Q: What surface of the target, shikimate kinase, does this minibinder cover? Here are the starting sequences.

Target: MKKIILLGYMGCGKSTIAKTLSKNIGVPFVDLDQYIEKKANSSINAIFEQRGEIHFRKLEHQAFVELLNSSEPMIIGLGGGTPCYANNHELLIGENVLSVYLKASIQTLFDRLSLNKSKRPLIADKSDDELKEFIAMHLFERSFYYNQAQFTVPVDDKTIDQTVLDIVATLA

Binder: QDENEELNLSEMRALMLELFANSGADDNNLDVLMEFIRLQANDDGTMTYARFMRILRRFKRALNRRQR

Computed backbone of the complex, before any changes:
């Protein structure tokens, strides 16, 4: 059964794209972070506080493998950090796996994250220059892992519908 | 090399490759860094040597923390 994996930095539009893709091709969407929270009956923040990051990354890996081994087709949305830990990037490749990096430029990510900056504790107090540097450094650290995806689909200057069509093209 | 010397994008890329030699950074890492450099550069694509090196050293320190 084919698994479609969507990954990208926060602000790339992954959730909206995944929901629209799910509707377009008739395949259910599972957000990995939400799946972990449901199984643990706890928020990810609470898991970090109570058990630490190493424990969370083990749970994350186990949950990702569990979804990949399920018998149903599904779209799996990864957290922004998921590919970067526990060798999860190796799971982006497989016979019944299709993985797509939703790539947004630093400027696109800055524009999108700035709109609701006050609601995001990590960036709420950052100036525009500080936010651009934060995004750039974080992408710099993560880009090797994101680029292990089989396909890269740019999201810059495109509608959600156009991006979904581009993803559907990679499925063919 | 004068701290106030203006570097163009080609010169900055060459220096970046030298600084990150043996650092564990790959082409994907370095492409992101050059994307950031282009956003920080003057309209004509230049930046002083001093400002450029400050940016590169910050990113190199970030890379080293990740690898620990």

A: It covers a mostly helical patch. The binder's second and third helices lie against the target's Ala136, Met137, Leu139 and Phe140, a hydrophobic group bordered by polar side chains, and the second helix also reaches target Ile106. All structures and outcomes here are computational predictions rather than measurements, and confirming them would take experiments.

Q: What happens with Asn28Ala and Asn29His in the binder's second helix?

A: The modelled interaction stays about the same. Ala28 keeps touching target Asn147 but leaves Ser143. His29 still rests on target Phe140 and keeps its backbone hydrogen bond to Ser143, while the asparagine's other hydrogen bonds to those residues disappear, apparently at little net cost. The parent sequence, meaning the best design so far, is unchanged.

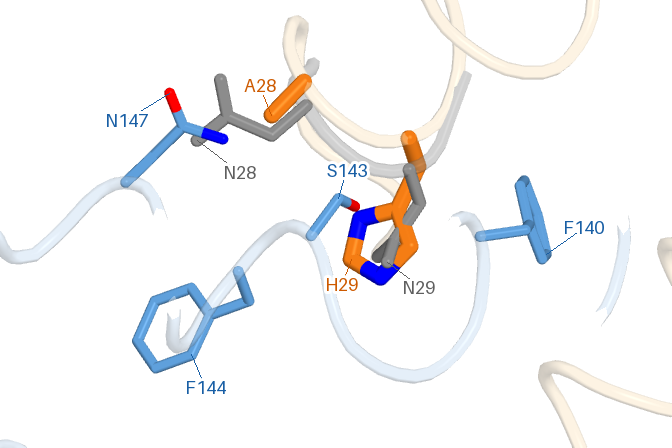
Asn28Ala and Asn29His, with old side chains gray, new ones orange, and target Phe140, Ser143, Phe144 and Asn147 blue. Here and below, any dashes link polar atoms that lie close in one sampled model; the text follows the consensus of the predictions, so the two can differ.

Q: And Leu63Phe, in the third helix?

A: The calculation has no real preference. Both side chains lie against target Phe140, so the aromatic ring finds no new partner, and leucine stays.

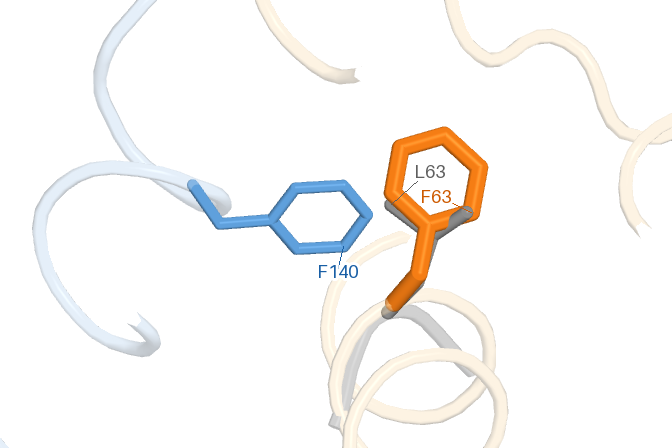
Leu63Phe beside target Phe140.

Q: What about Asp26Ala, in a binder loop?

A: It is expected to make little difference and is not kept. Either residue only grazes target Phe144. Nearby, binder Asn28 gains hydrogen bonds to target Ser143 and the Phe144 backbone, while binder Asn29 loses its bonds to Ser143, a trade that may even out.

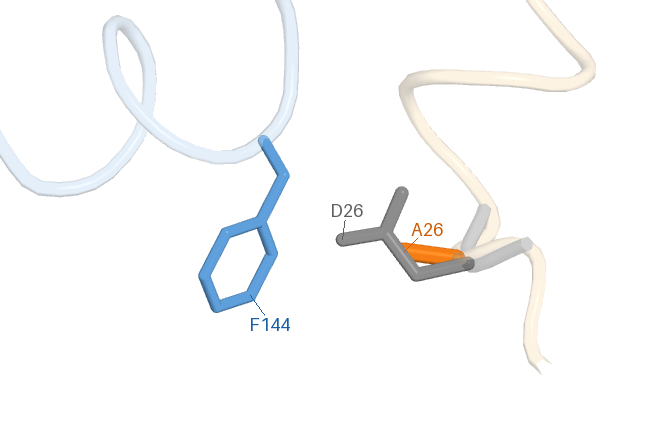
Asp26Ala beside target Phe144.

Q: Suppose Glu35Tyr in the second helix comes with Arg66Ala in the third?

A: That design is disfavored by the calculation. Glu35 sits against target Ser105 and Ile106 and hydrogen-bonds to the Ile106 backbone. Tyrosine keeps both neighbors and adds target Gln107, but loses that bond. Ala66 still touches target Glu141, as arginine does, though with no positive charge to complement it. Either swap could be responsible, and both are dropped.

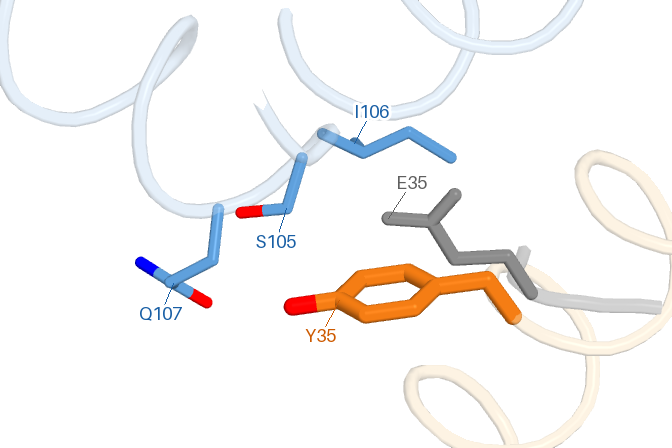
Glu35Tyr with target Ser105, Ile106 and Gln107.

Q: How does Phe36Tyr fare in the second helix?

A: Predicted binding is essentially level, so phenylalanine remains. Tyrosine gives up contact with target Lys132 but still covers Glu133 and Ala136, which suggests that the ring does much the same job with a hydroxyl attached.

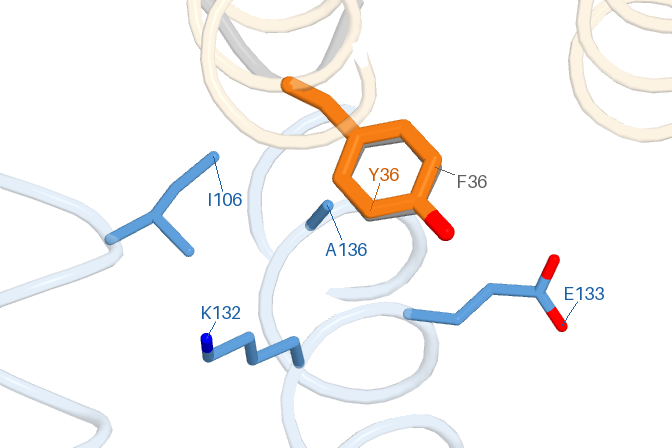
Phe36Tyr among target Ile106, Lys132, Glu133 and Ala136.

Q: What do Ala62Val and Arg66Met do in the third helix?

A: The modelled interaction gets stronger. Ala62 hardly reaches target Met137 and Glu141, whereas valine settles against both and against Phe140. Met66 keeps the contact that arginine makes with target Glu141. Valine's extra methyl groups plausibly fill space beside the hydrophobic patch, but the swaps come together, so the credit belongs to the pair. Both enter the parent sequence.

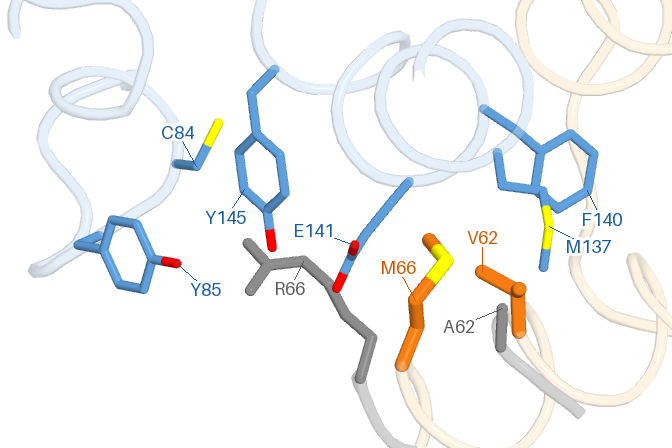
Ala62Val and Arg66Met with target residues including Met137, Phe140, Glu141 and Tyr145.

Q: And Asp2Ser, in the loop at the binder's N-terminus?

A: It is expected neither to help nor to hurt. Neither residue has a lasting contact with the target, and the swap is left out.

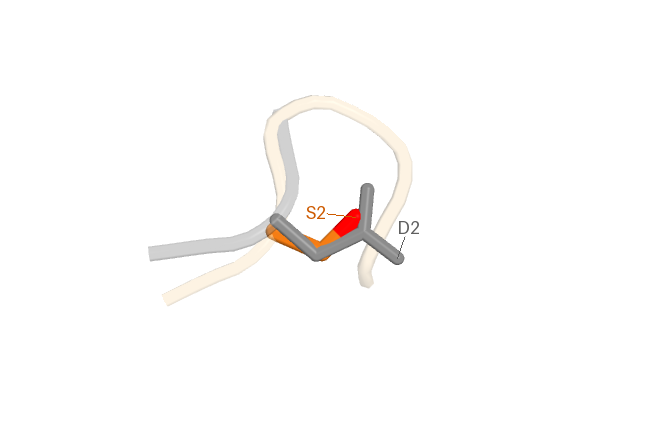
Asp2Ser, with no target residue near enough to draw.

Q: Back in the second helix, how do Glu35Met and Phe36Trp fare together?

A: They are expected to hurt, and neither is kept. Met35 stays against target Ser105 and Ile106 but loses glutamate's hydrogen bond to the Ile106 backbone. Trp36 still covers target Lys132, Glu133 and Ala136 and now reaches Ile106, while binder Asn29 loses its backbone bond to target Ser143. The larger ring may nudge the helix out of its fit, or the lost bonds may outweigh the added contact, but the effects of the two swaps cannot be separated.

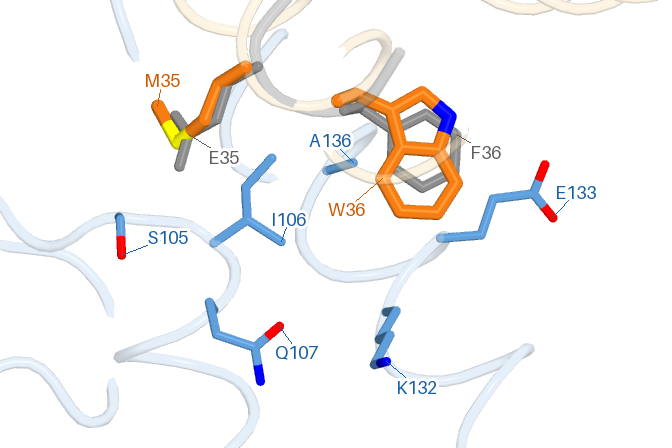
Glu35Met and Phe36Trp with target Ser105, Ile106, Gln107, Lys132, Glu133 and Ala136.

Q: What does Asn29His do by itself?

A: The calculation rates it about equal to the parent sequence, which keeps asparagine. Histidine stays against target Phe140 but loses the hydrogen bonds to that residue's backbone and to Ser143. Such bonds may add little here, since polar groups must give up bonds with water to form them.

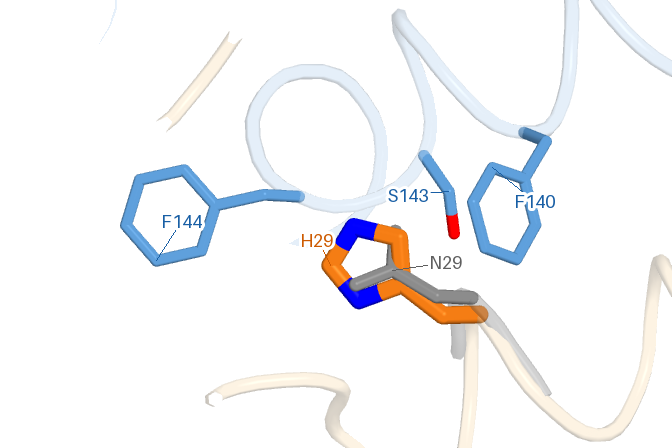
Asn29His with target Phe140, Ser143 and Phe144.

Q: What about Asn28Phe, next door?

A: This swap is expected to help. Phenylalanine retains the contacts with target Ser143 and Asn147, adds Phe144, and hydrogen-bonds through its backbone to Ser143. Binder Asp26 now leans on target Phe144 too. The likely benefit is that the ring covers an aromatic surface that asparagine leaves unused. Phe28 joins Val62 and Met66 in the parent sequence.

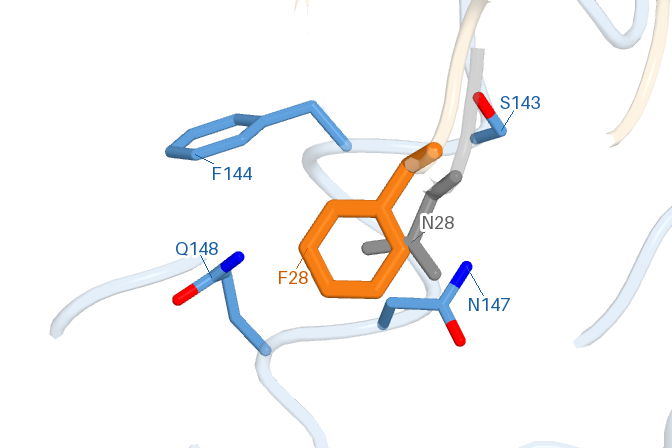
Asn28Phe with target Ser143, Phe144, Asn147 and Gln148.

Q: How does Arg58Lys, in the third helix, compare?

A: The modelled interaction holds steady. Lysine preserves both the packing and the salt bridge with target Glu133, so either long, positive side chain seems to serve. Arginine stays.

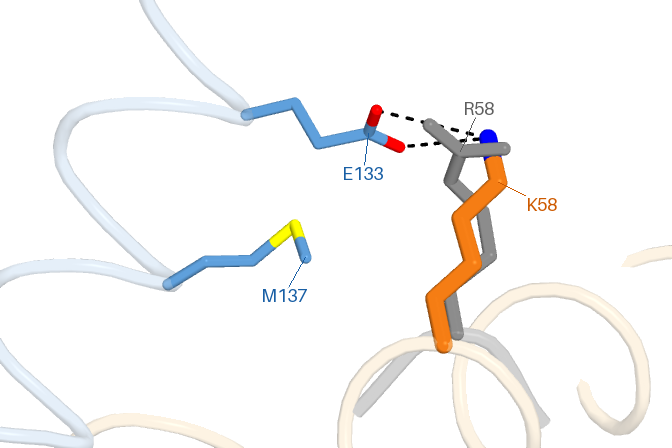
Arg58Lys with target Glu133 and Met137.

Q: And Met66Phe?

A: The modelled interaction gets weaker. In the current parent sequence, Met66 lies across target Phe140 and Glu141, while phenylalanine only brushes Glu141. A flexible chain can probably follow this surface where a rigid ring cannot, so methionine is retained.

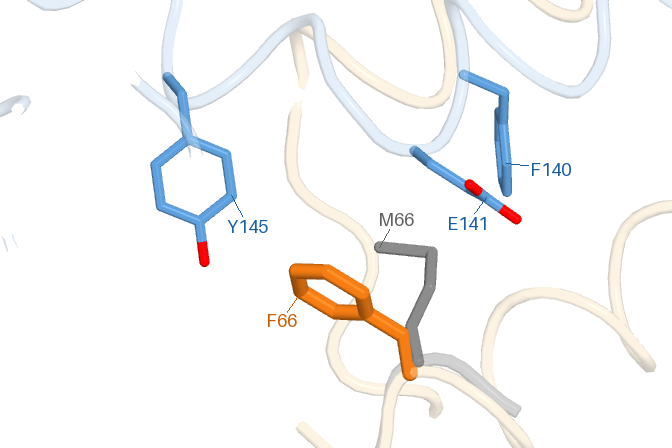
Met66Phe with target Phe140, Glu141 and Tyr145.

Q: What if Leu39Val in the second helix is paired with Leu63Phe?

A: The pair is expected to hurt and is set aside. The shorter valine loses leucine's contact with target Ile106 and just skims Lys132, while Phe63 stays on target Phe140. Binder Asn29 also loses its backbone hydrogen bond to target Ser143, and binder Val32 comes off target Ala136. Leu63Phe alone is neutral in an earlier parent, but its surroundings have since changed, so neither swap can be singled out.

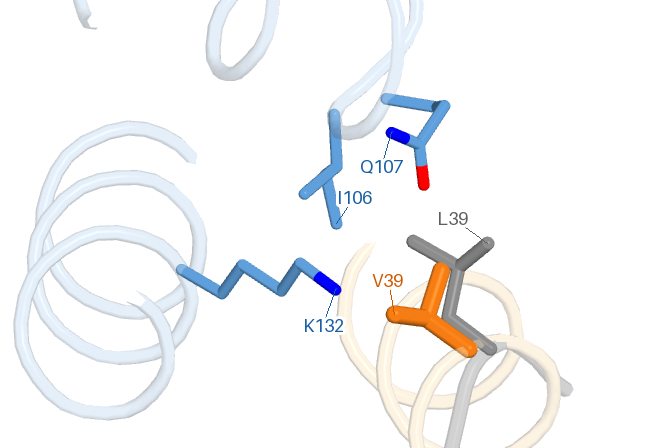
Leu39Val with target Ile106, Gln107 and Lys132.

Q: And Leu39Val with Arg51Glu, a swap in the third helix?

A: Computed binding is about unchanged, and neither swap is adopted. Valine again leaves target Ile106, with only glancing contact at Gln107 and Lys132, and binder Asn29 again loses its backbone bond. Binder position 51 has no stable target contact either way. Shortening Leu39 is therefore tolerable in some settings, and the previous design's setback may depend on Phe63 or on the combination.

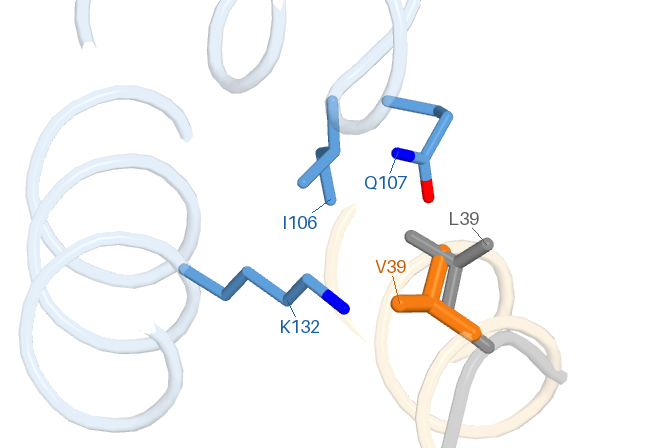
Leu39Val near target Ile106, Gln107 and Lys132.

Q: What comes of Phe36Lys with Arg58Gly?

A: That design is strongly disfavored by the calculation and is discarded. It has no reliably predicted placement, so its contacts cannot be described. Chemically, it removes the ring that covers target Lys132, Glu133 and Ala136, along with the salt bridge partner of Glu133. It could also put like charges together at target Lys132, and glycine tends to destabilize helices. Any of these might contribute.

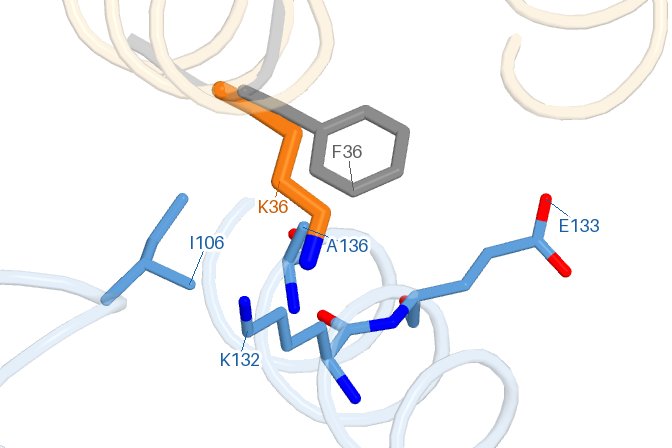
Phe36Lys, with the variant laid onto the earlier design's pose, beside target Ile106, Lys132, Glu133 and Ala136.

Q: How about Glu35Ala with Phe36Tyr?

A: No clear change in binding is predicted, and the parent sequence stands. Alanine loses the hydrogen bond to target Ile106 and scarcely touches it. Tyr36 now reaches target Ile106 in place of Lys132, and binder Arg58 picks up target Met137. The binder also loses the Asn29 backbone bond to target Ser143 and the Val32 contact with target Ala136. The gains may offset the losses, and the Glu35 hydrogen bond appears dispensable in this setting.

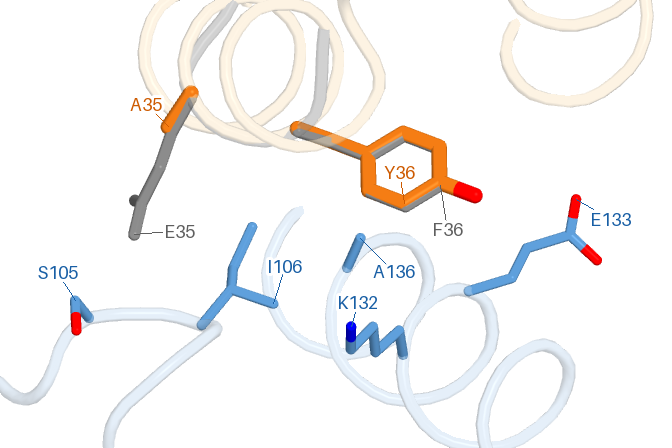
Glu35Ala and Phe36Tyr with target Ser105, Ile106, Lys132, Glu133 and Ala136.

Q: What happens with Asp26Glu and Glu35Leu?

A: The modelled interaction gets much weaker, so neither is carried forward. The binder shifts, and Leu35 meets target Ile4, Ile25, Val168 and Leu171 instead of Ser105 and Ile106. Glu26 loses target Phe144, binder Phe28 and Asn29 lose their backbone bonds to target Ser143, and binder Met66 leaves target Phe140. Replacing a charge with leucine may encourage a competing hydrophobic placement, though the loop swap could also matter.

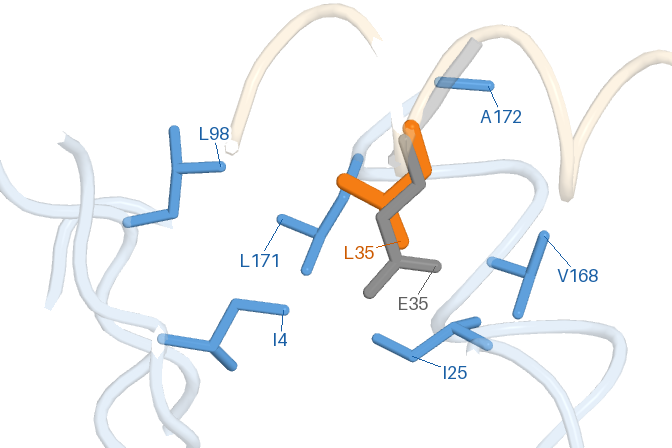
Glu35Leu, with the old binder laid onto the new pose, near target Ile4, Ile25, Val168 and Leu171.

Q: And Phe20Leu, in the first helix, with Glu35Val?

A: These swaps are expected to hurt a great deal and are not kept. The binder adopts a different pose, with Val35 against target Ile25, Val168, Leu171 and Ala172. Phe20 only lightly touches target Phe140, and Leu20 has no persistent contact. Phe20 might support the binder's own fold, but its role is not isolated. As with leucine, a branched hydrophobic residue at binder position 35 accompanies a move to another surface.

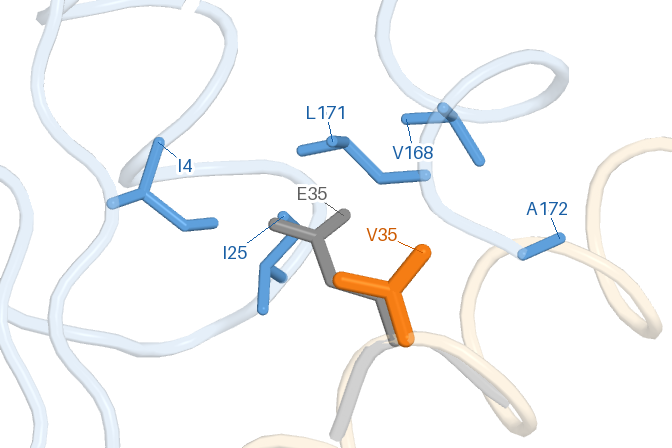
Glu35Val, with the old binder laid onto the new pose, near target Ile25, Val168, Leu171 and Ala172.

Q: Which design comes out best overall?

A: The one carrying Asn28Phe, Ala62Val and Arg66Met. It is predicted to bind better than the start, and its interface is modelled with confidence.

Final binder: QDENEELNLSEMRALMLELFANSGADDFNLDVLMEFIRLQANDDGTMTYARFMRILRRFKRVLNRMQR

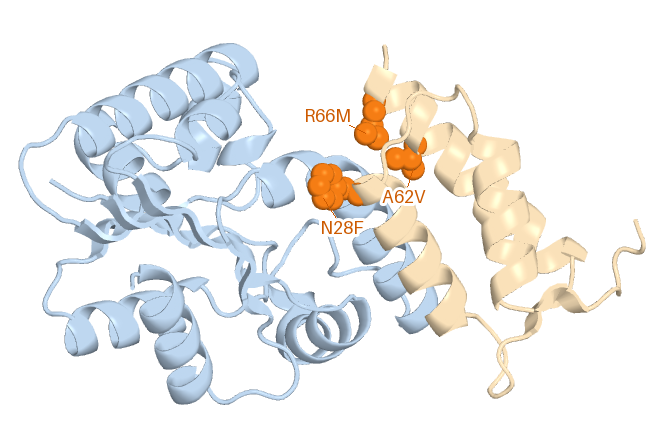
The whole final complex, with the target pale blue, the binder pale orange, and side chains that differ from the start as orange spheres.

Q: So what does this target want from a binder?

A: The predictions favor hydrophobic coverage around target Phe140, supplied by binder Val32, Leu33, Phe59 and Leu63 and extended by the pairing of compact Val62 with flexible Met66. They also favor an aromatic ring at binder position 28, reaching target Phe144. Toward the other end of the patch, phenylalanine or tyrosine suits binder position 36, and arginine or lysine at binder position 58 pairs with target Glu133. In the final model, binder Arg65 forms a salt bridge with target Glu141, while binder Glu35 and Leu39 cover target Ile106. Binder position 29 accepts asparagine or histidine.

The calculation disfavors phenylalanine at binder position 66, Val39 combined with Phe63, Met35 combined with Trp36, and especially losing the ring at 36 together with the charge at 58. Glutamate is the cautious choice at 35: a design with alanine is tolerated, but those with tyrosine or methionine are predicted to bind more weakly, and those with leucine or valine far more weakly, although each carries a second swap.